Tuning a minibinder against a phosphohistidine phosphatase

The target, a phosphohistidine phosphatase from Lentisphaera: MLELIILRHAHAGEALTDFDRPLRGKGREEALQVGKVFEEKNIFPDYALVSPAARTIETYDLASQNWPNCPIVQPRSIYNGSLNSLLEALSEIPEGVQRAIIVAHNPGVSFLAEELNQAHDYLGFSPADWCYMSLNIEKWEDIHPTCATVISYA

The starting binder, 71 residues long: MPSFEEIRKKLSDELLKDVENIHYFGEDDIDDGFKLFKKLSKESPYHSFEANGRLYLAIVKDGDLYVFLYA

This is the structural model for those sequences.
Amino acid sequence: MLELIILRHAHAGEALTDFDRPLRGKGREEALQVGKVFEEKNIFPDYALVSPAARTIETYDLASQNWPNCPIVQPRSIYNGSLNSLLEALSEIPEGVQRAIIVAHNPGVSFLAEELNQAHDYLGFSPADWCYMSLNIEKWEDIHPTCATVISYA
Amino acid sequence: MPSFEEIRKKLSDELLKDVENIHYFGEDDIDDGFKLFKKLSKESPYHSFEANGRLYLAIVKDGDLYVFLYA
Repeated sequence: MLELIILRHAHAGEALTDFDRPLRGKGREEALQVGKVFEEKNIFPDYALVSPAARTIETYDLASQNWPNCPIVQPRSIYNGSLNSLLEALSEIPEGVQRAIIVAHNPGVSFLAEELNQAHDYLGFSPADWCYMSLNIEKWEDIHPTCATVISYA
Repeated sequence: MPSFEEIRKKLSDELLKDVENIHYFGEDDIDDGFKLFKKLSKESPYHSFEANGRLYLAIVKDGDLYVFLYA
């Protein structure tokens, strides 16, 4: 059994390009609170896929401030990511990773959560919402639709 | 939300030639837009474009242009 945390970036402000949009003050507070929630649960990722947009990077940096360090990759494919791009990025996670976090955008995070969930329950993501899942697979390369059960979300 | 003229500058004339109606889904419509985008994107290709510092997804189907704020 592997585990996945899906996190949508927190509330963002404006910039000249979408890629450079930073978090707002509200968003920075939200990201810090996400970090505290996982700290209280004693649940930490050992691998992170973070969209390279400013708002997703800032969300992860703030949330993970008090988490143990782990490898971080920033695939550009998850910034404009279709569902297939997100699944492909997850399938490339190295063997030995037990719990990954992916920090990305709508609609991709909502598509991903619904597609992986065995129950196929719709789960909308507001900024800084997360979904914590167990995956009924042994290797990340085996990730497929309906392989997950939602453990908790907020 | 970008105007049809702004969208036309970013996307091809061939893609938009038969468009009669435009449907916009922004921050306030995000869940409804998301559900519709998922349904439409299974059967029709989508395209991305940037306007006014924001990224958008677009689907054209049966004379309708659907524009979704990327979030």

The site on the target includes a basic patch around R8, H9 and R21, a stretch from L16 to D18, a loop bearing Y79 and N80, and a surface running from H105 through P107, F111 and E114 to Y122. The binder meets it with its third helix, two strands and its C-terminal tail.

Structures and outcomes here all come from computation, not from experiments. Each variant makes one or more swaps in the template, the best design so far, and is compared with it.

Is there any predicted binding benefit from I30E? The binder's I30, on the third helix, only grazes target R8 and N106. Prediction: yes, a large one, and this variant becomes the template. E30 forms a salt bridge with target R8, probably a better use of a spot beside a positive charge. Binder S48, L55 and Y70 also gain contacts with target N80, with Y70 moving its hydrogen bond there from the backbone of Y79.

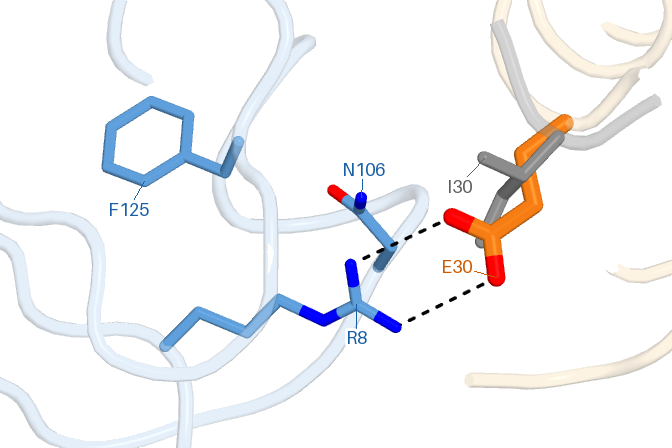
I30E near target R8, N106 and F125, with the old side chain gray, the new one orange and target residues blue. Here and below, any dashes link polar atoms that lie close in one sampled model; a bond that most other predictions lack is treated as absent in the text.

Is D31V + E50D + A71E predicted to bind worse? D31 hydrogen-bonds to target Y122, E50 reaches target T17 and the D18 backbone, and the terminal A71 uses its backbone to bond with target R8, H9 and N106. Prediction: yes, much worse. E71 gains a salt bridge to R8, but V31 lets go of Y122 and the shorter D50 hardly reaches D18. Those losses may outweigh the gain.

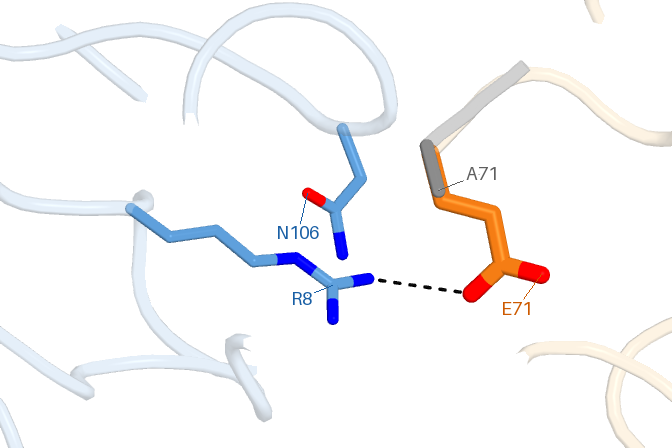
A71E with target R8 and N106.

Does D31Y + K38V + R54N undermine the template? D31 bonds to target Y122, K38 lies against target F111 and pairs with E114, and R54 rests on target R21 despite their like charges. Prediction: yes, severely. The binder cannot be placed reliably, so there are no new contacts to read. Valine's inability to pair with E114 is one possible cause.

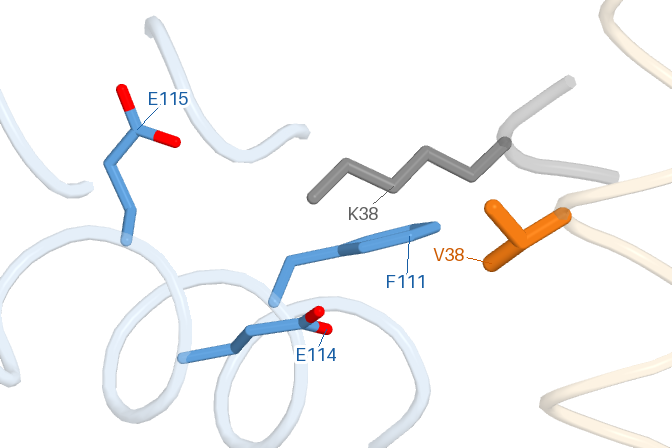
K38V with target F111, E114 and E115.

Does A71E alone bring any benefit? The backbone of A71 bonds to target R8, H9 and N106. Prediction: none, it's a liability. E71 keeps those bonds and adds salt bridges to target R8 and R21, yet binder L55 and Y70 lose their hold on target N80. The new charge pairs apparently don't pay for that shift in this template.

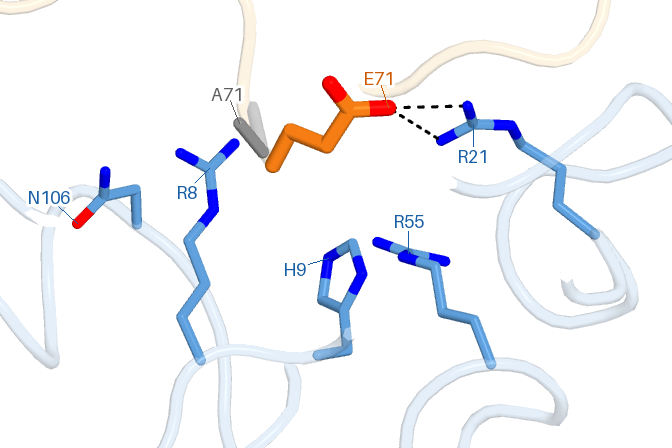
A71E with target R8, H9, R21, R55 and N106.

Is L55H expected to bind worse? L55, on the third strand, nestles against target D18 and N80. Prediction: yes, far worse. Histidine only brushes them, and the losses spread: binder S48 drops its bond to N80, E50 leaves target T17, and Y70 leaves target Y79. Leucine's branched, nonpolar shape seems to seat this region in a way the flat, polar ring cannot.

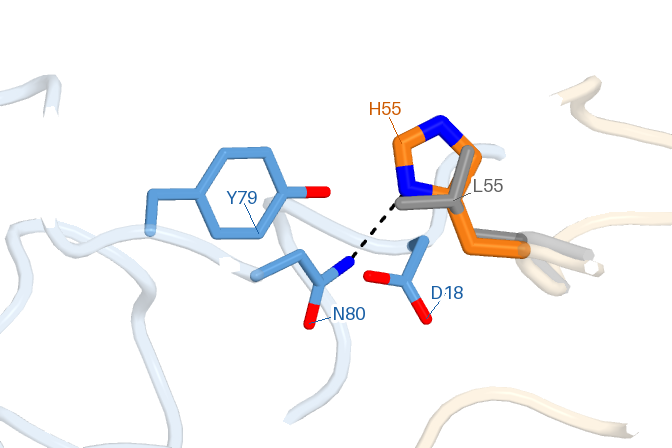
L55H with target D18, Y79 and N80.

Does F34P + R54K + L57Y undercut the template? F34 covers target N106, P107 and F111, R54 touches target R21, and L57 touches P107. Prediction: yes, badly, and no dependable binding arrangement emerges. Proline removes an aromatic ring and tends to disrupt helices, making it a suspect, though the other swaps may contribute.

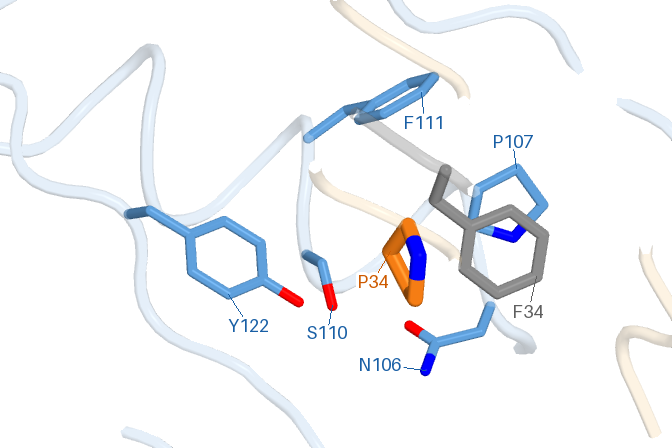
F34P with target N106, P107, S110, F111 and Y122.

Is anything gained from E30R + K35L + A71T? E30 pairs with target R8, K35 leans on target Y122, and A71 makes the tail's backbone bonds. Prediction: no, it's a heavy liability. L35 still meets Y122 and T71 adds a hydrogen bond to R8, but R30 finds no lasting partner. Replacing an attractive charge with a repulsive one beside R8 is the likeliest explanation.

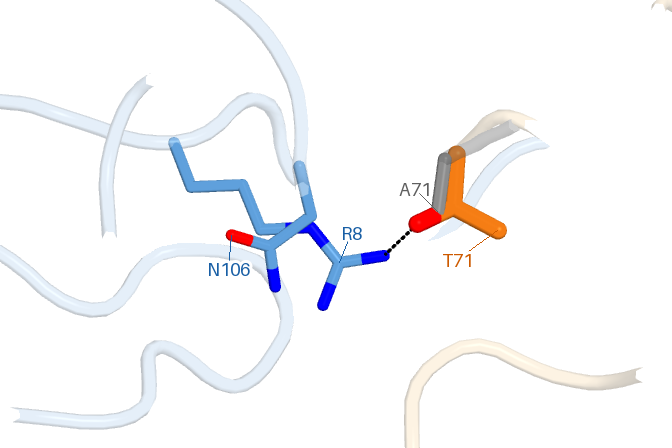
A71T with target R8 and N106.

Is K35E + L55N + Y70I predicted to bind less well? K35 touches target Y122, and L55 touches target D18 and N80. Y70 sits among target Y79, N80, H105, N106 and P107, bonding to the N80 backbone. Prediction: yes, far less well, with the binder's position left uncertain. Two of the swaps remove side chains that meet N80, which may be the trouble.

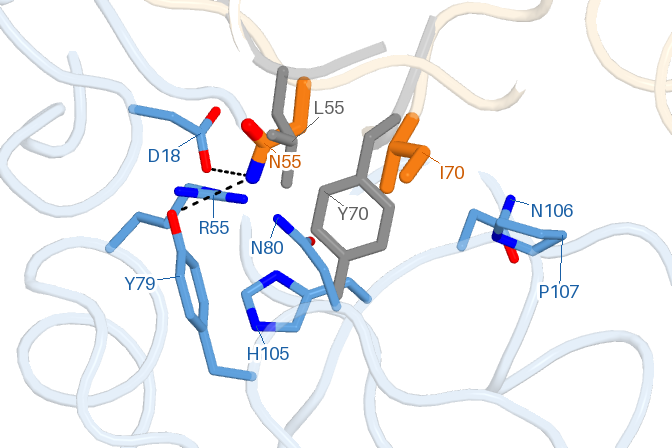
Y70I and L55N with target D18, R55, Y79, N80, H105, N106 and P107.

Does E30M + F34Y + K35F weaken the template? E30 holds target R8, F34 covers target N106, P107 and F111, and K35 meets target Y122. Prediction: yes, greatly. F35 stays on Y122, while Y34 leaves N106 and P107 for S110 and Y122, keeping F111 and bonding to target E114. Neutral M30 just skims N106. Both the lost salt bridge and the displaced ring could matter.

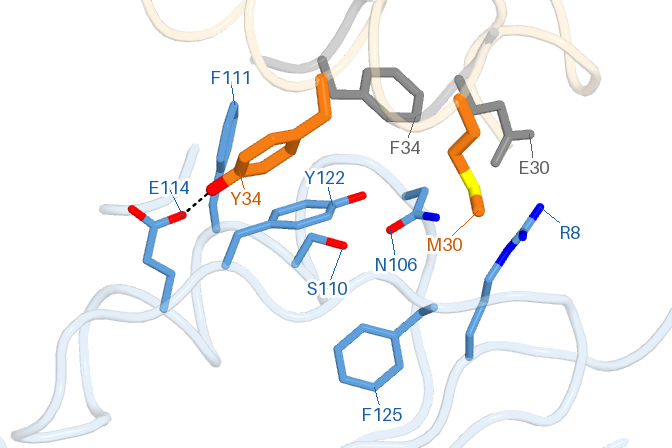
F34Y and E30M with target R8, N106, S110, F111, E114, Y122 and F125.

Is there any benefit from G53L? G53, in a loop between strands, makes a backbone-to-backbone hydrogen bond with target D18. Prediction: none, and the cost is large. Leucine touches target L16, but the D18 bond disappears. Glycine can adopt backbone angles that are difficult for other residues, and this turn may need them.

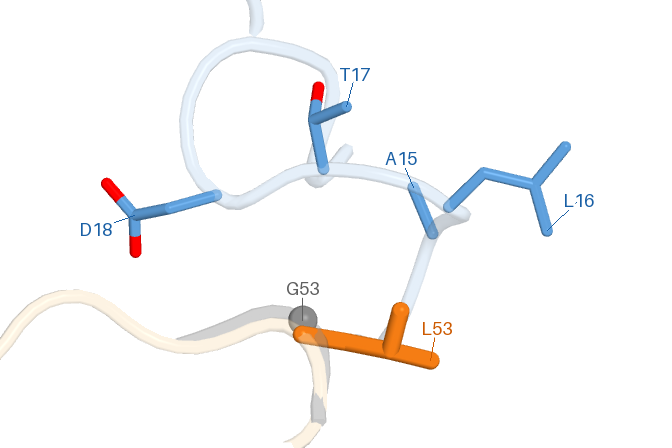
G53L with target A15, L16, T17 and D18.

Is G53N + Y70N + A71Y expected to bind worse? G53 bonds to target D18, Y70 fills the space between target Y79 and P107, and A71 bonds to target R8, H9 and N106. Prediction: yes, much worse, with no trustworthy placement. Losing the glycine, shrinking residue 70 and enlarging the terminus are all plausible causes that this variant cannot separate.

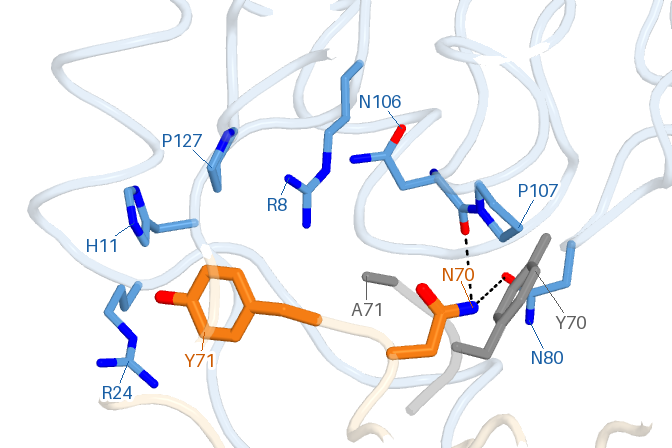
Y70N and A71Y with target R8, H11, R24, N80, N106, P107 and P127.

Does Y24R + F34Y + A71E undermine the template? Y24, on the first strand, has no regular target contact. F34 lies on target N106, P107 and F111, and A71 bonds to target R8, H9 and N106. Prediction: yes, severely. The modelled complex is too uncertain to offer an explanation. Y24 could be supporting the binder's own fold, but that is a guess.

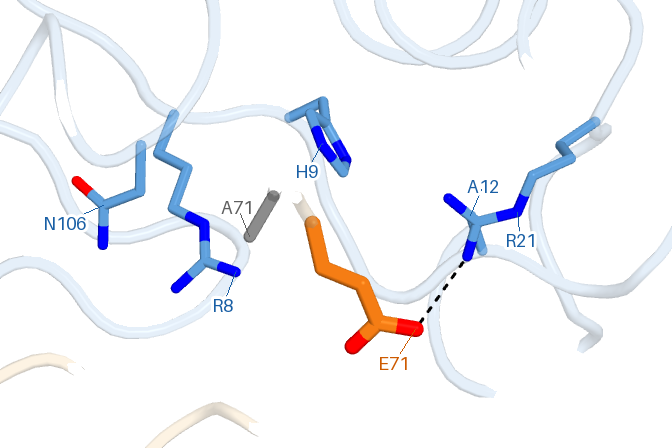
A71E with target R8, H9, A12, R21 and N106.

Does E50D + L55G + Y70W help predicted binding? E50 meets target T17 and D18, L55 meets D18 and N80, and Y70 spans target Y79, N80 and H105 to P107. Prediction: no, it hurts a great deal. D50 and G55 scarcely reach D18, and W70 keeps only N80 and P107, without the hydrogen bond. The first two look too short, and tryptophan seems a poor substitute for tyrosine's ring and hydroxyl.

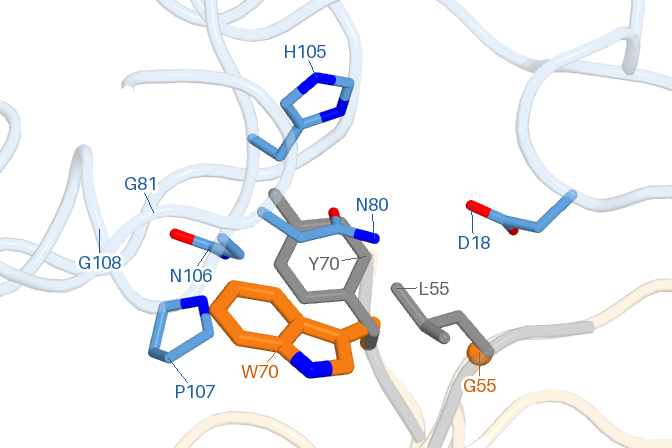
Y70W and L55G with target D18, N80, G81, H105, N106, P107 and G108.

Is F34G + K35V + L57H predicted to bind worse? F34 and L57 both touch target P107, with F34 also on N106 and F111, while K35 touches target Y122. Prediction: yes, far worse, and the binder has no convincing position. The swaps strip nonpolar cover from P107 and put two poor helix formers side by side, either of which might be responsible.

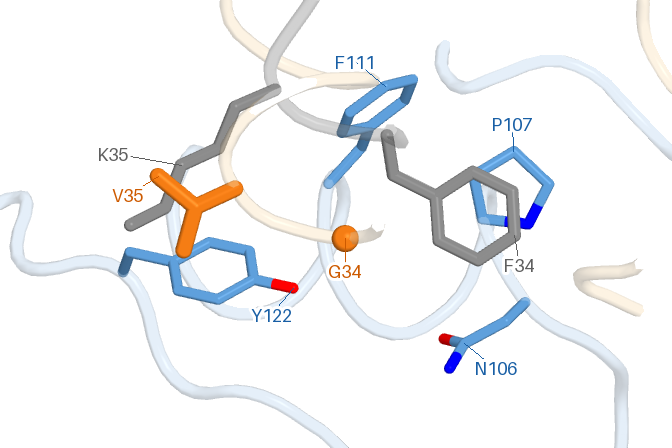
F34G and K35V with target N106, P107, F111 and Y122.

Does D32E + D64K + A71Q undercut the template? Neither D32 nor D64 makes steady contact with the target, and A71 bonds through its backbone to target R8, H9 and N106. Prediction: no, it builds on it, and all three swaps carry forward. Q71 keeps the backbone bonds to H9 and N106, reaches R8 with its side chain and rests against N106. That polar reach may help, but E32 and K64, though still out of contact, could share the credit.

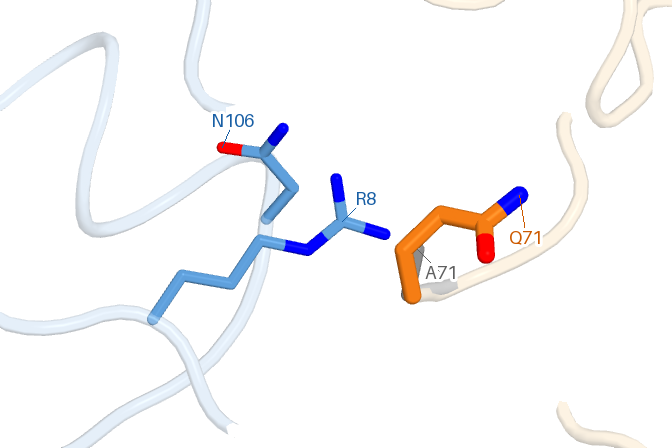
A71Q with target R8 and N106.

Is there any benefit from F34Y alone? F34 sits against target N106, P107 and F111. Prediction: none, it's a setback. Y34 keeps P107 and F111, adds target S110 and Y122, and bonds to E114, while binder F37 gains contact with P107. But Y34 leaves N106, and binder Q71 loses its side-chain contacts with target R8 and N106. The hydroxyl may be drawing the ring toward E114 at the tail's expense.

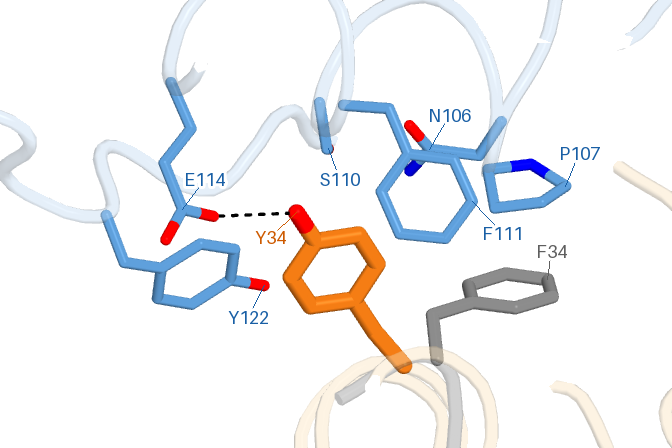
F34Y with target N106, P107, S110, F111, E114 and Y122.

Is I22V + F34Y + Q71E expected to bind worse? I22, on the first strand, has no steady target contact. F34 covers target N106, P107 and F111, and Q71 engages target R8, H9 and N106. Prediction: no, better, and this becomes the template. Here Y34 keeps all of phenylalanine's contacts, and E71 bridges to target R21 while making backbone bonds to R8, H9 and N106. Binder E50 and L55 add contacts with target D18, although R54 loses its salt bridge there and E30 and Y70 lose N106.

Tyrosine at 34 and glutamate at 71 were each unfavorable alone in earlier templates, so their effects seem to depend on context. V22 might alter the binder's internal packing, but the contacts don't reveal which swap matters.

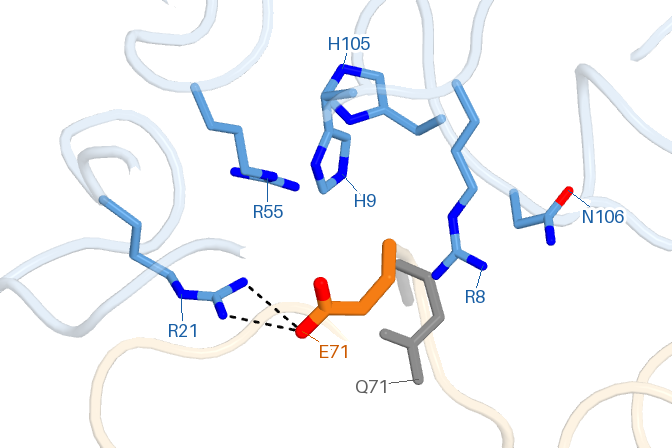
Q71E with target R8, H9, R21, R55, H105 and N106.

Does K35Y + F37Y + L55P undermine the template? K35 touches target Y122, F37 touches target P107 and F111, and L55 meets target D18 and N80, with a backbone bond to D18. Prediction: yes, badly. Y35 keeps Y122, but Y37 loses P107, and P55 loses N80 and the backbone bond. Binder S48 also releases N80, and Y34 swings from N106 and P107 toward E114. Proline lacks a backbone NH and suits strands poorly, so it probably contributes.

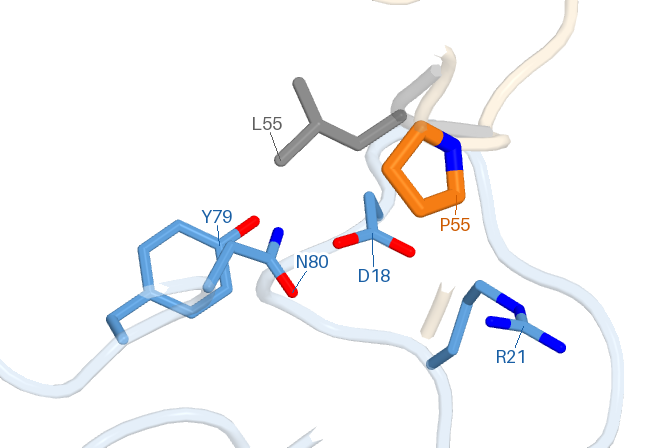
L55P with target D18, R21, Y79 and N80.

The best design overall carries I22V + I30E + D32E + F34Y + D64K + A71E. It is predicted to bind far better than the start, and its interface is modelled with confidence.

Its sequence: MPSFEEIRKKLSDELLKDVENVHYFGEDDEDEGYKLFKKLSKESPYHSFEANGRLYLAIVKDGKLYVFLYE

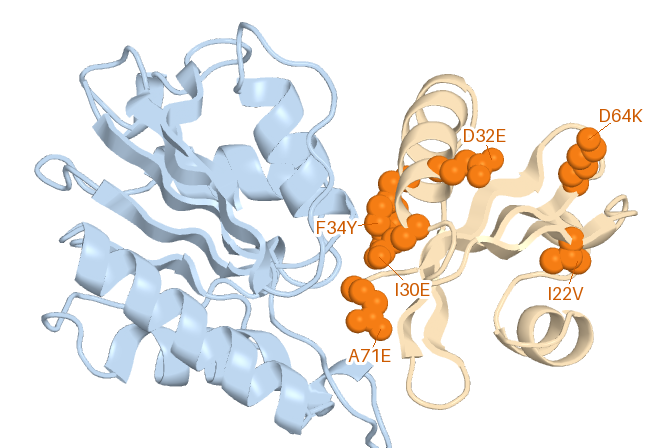
The whole final complex, with the target pale blue, the binder pale orange and side chains that differ from the start as orange spheres.

So what does this target want? At its basic patch, the predictions favor glutamate at binder position 30, paired with target R8, and a terminal residue 71 whose backbone bonds to target H9 and N106. Glutamine or glutamate can serve at 71, depending on the rest of the design. Over target P107 and F111, they favor aromatic rings at binder 34 and 37 with leucine at 57, and the ring at 34 does best when it also stays on target N106. Binder D31, K35 and K38 hold the edge at target Y122 and E114, though they were only changed alongside other swaps.

Around target D18 and N80, the predictions favor glycine at binder 53 and leucine at 55, supported by S48, the reach of E50 and the ring and hydroxyl of Y70. They argue against bulk at 53, histidine at 55 and giving up the acid at 30, and, less directly, against proline or glycine at 34 and 55. They also caution against any new salt bridge or hydrogen bond that comes at the price of contacts with target N80 or N106 without gains elsewhere.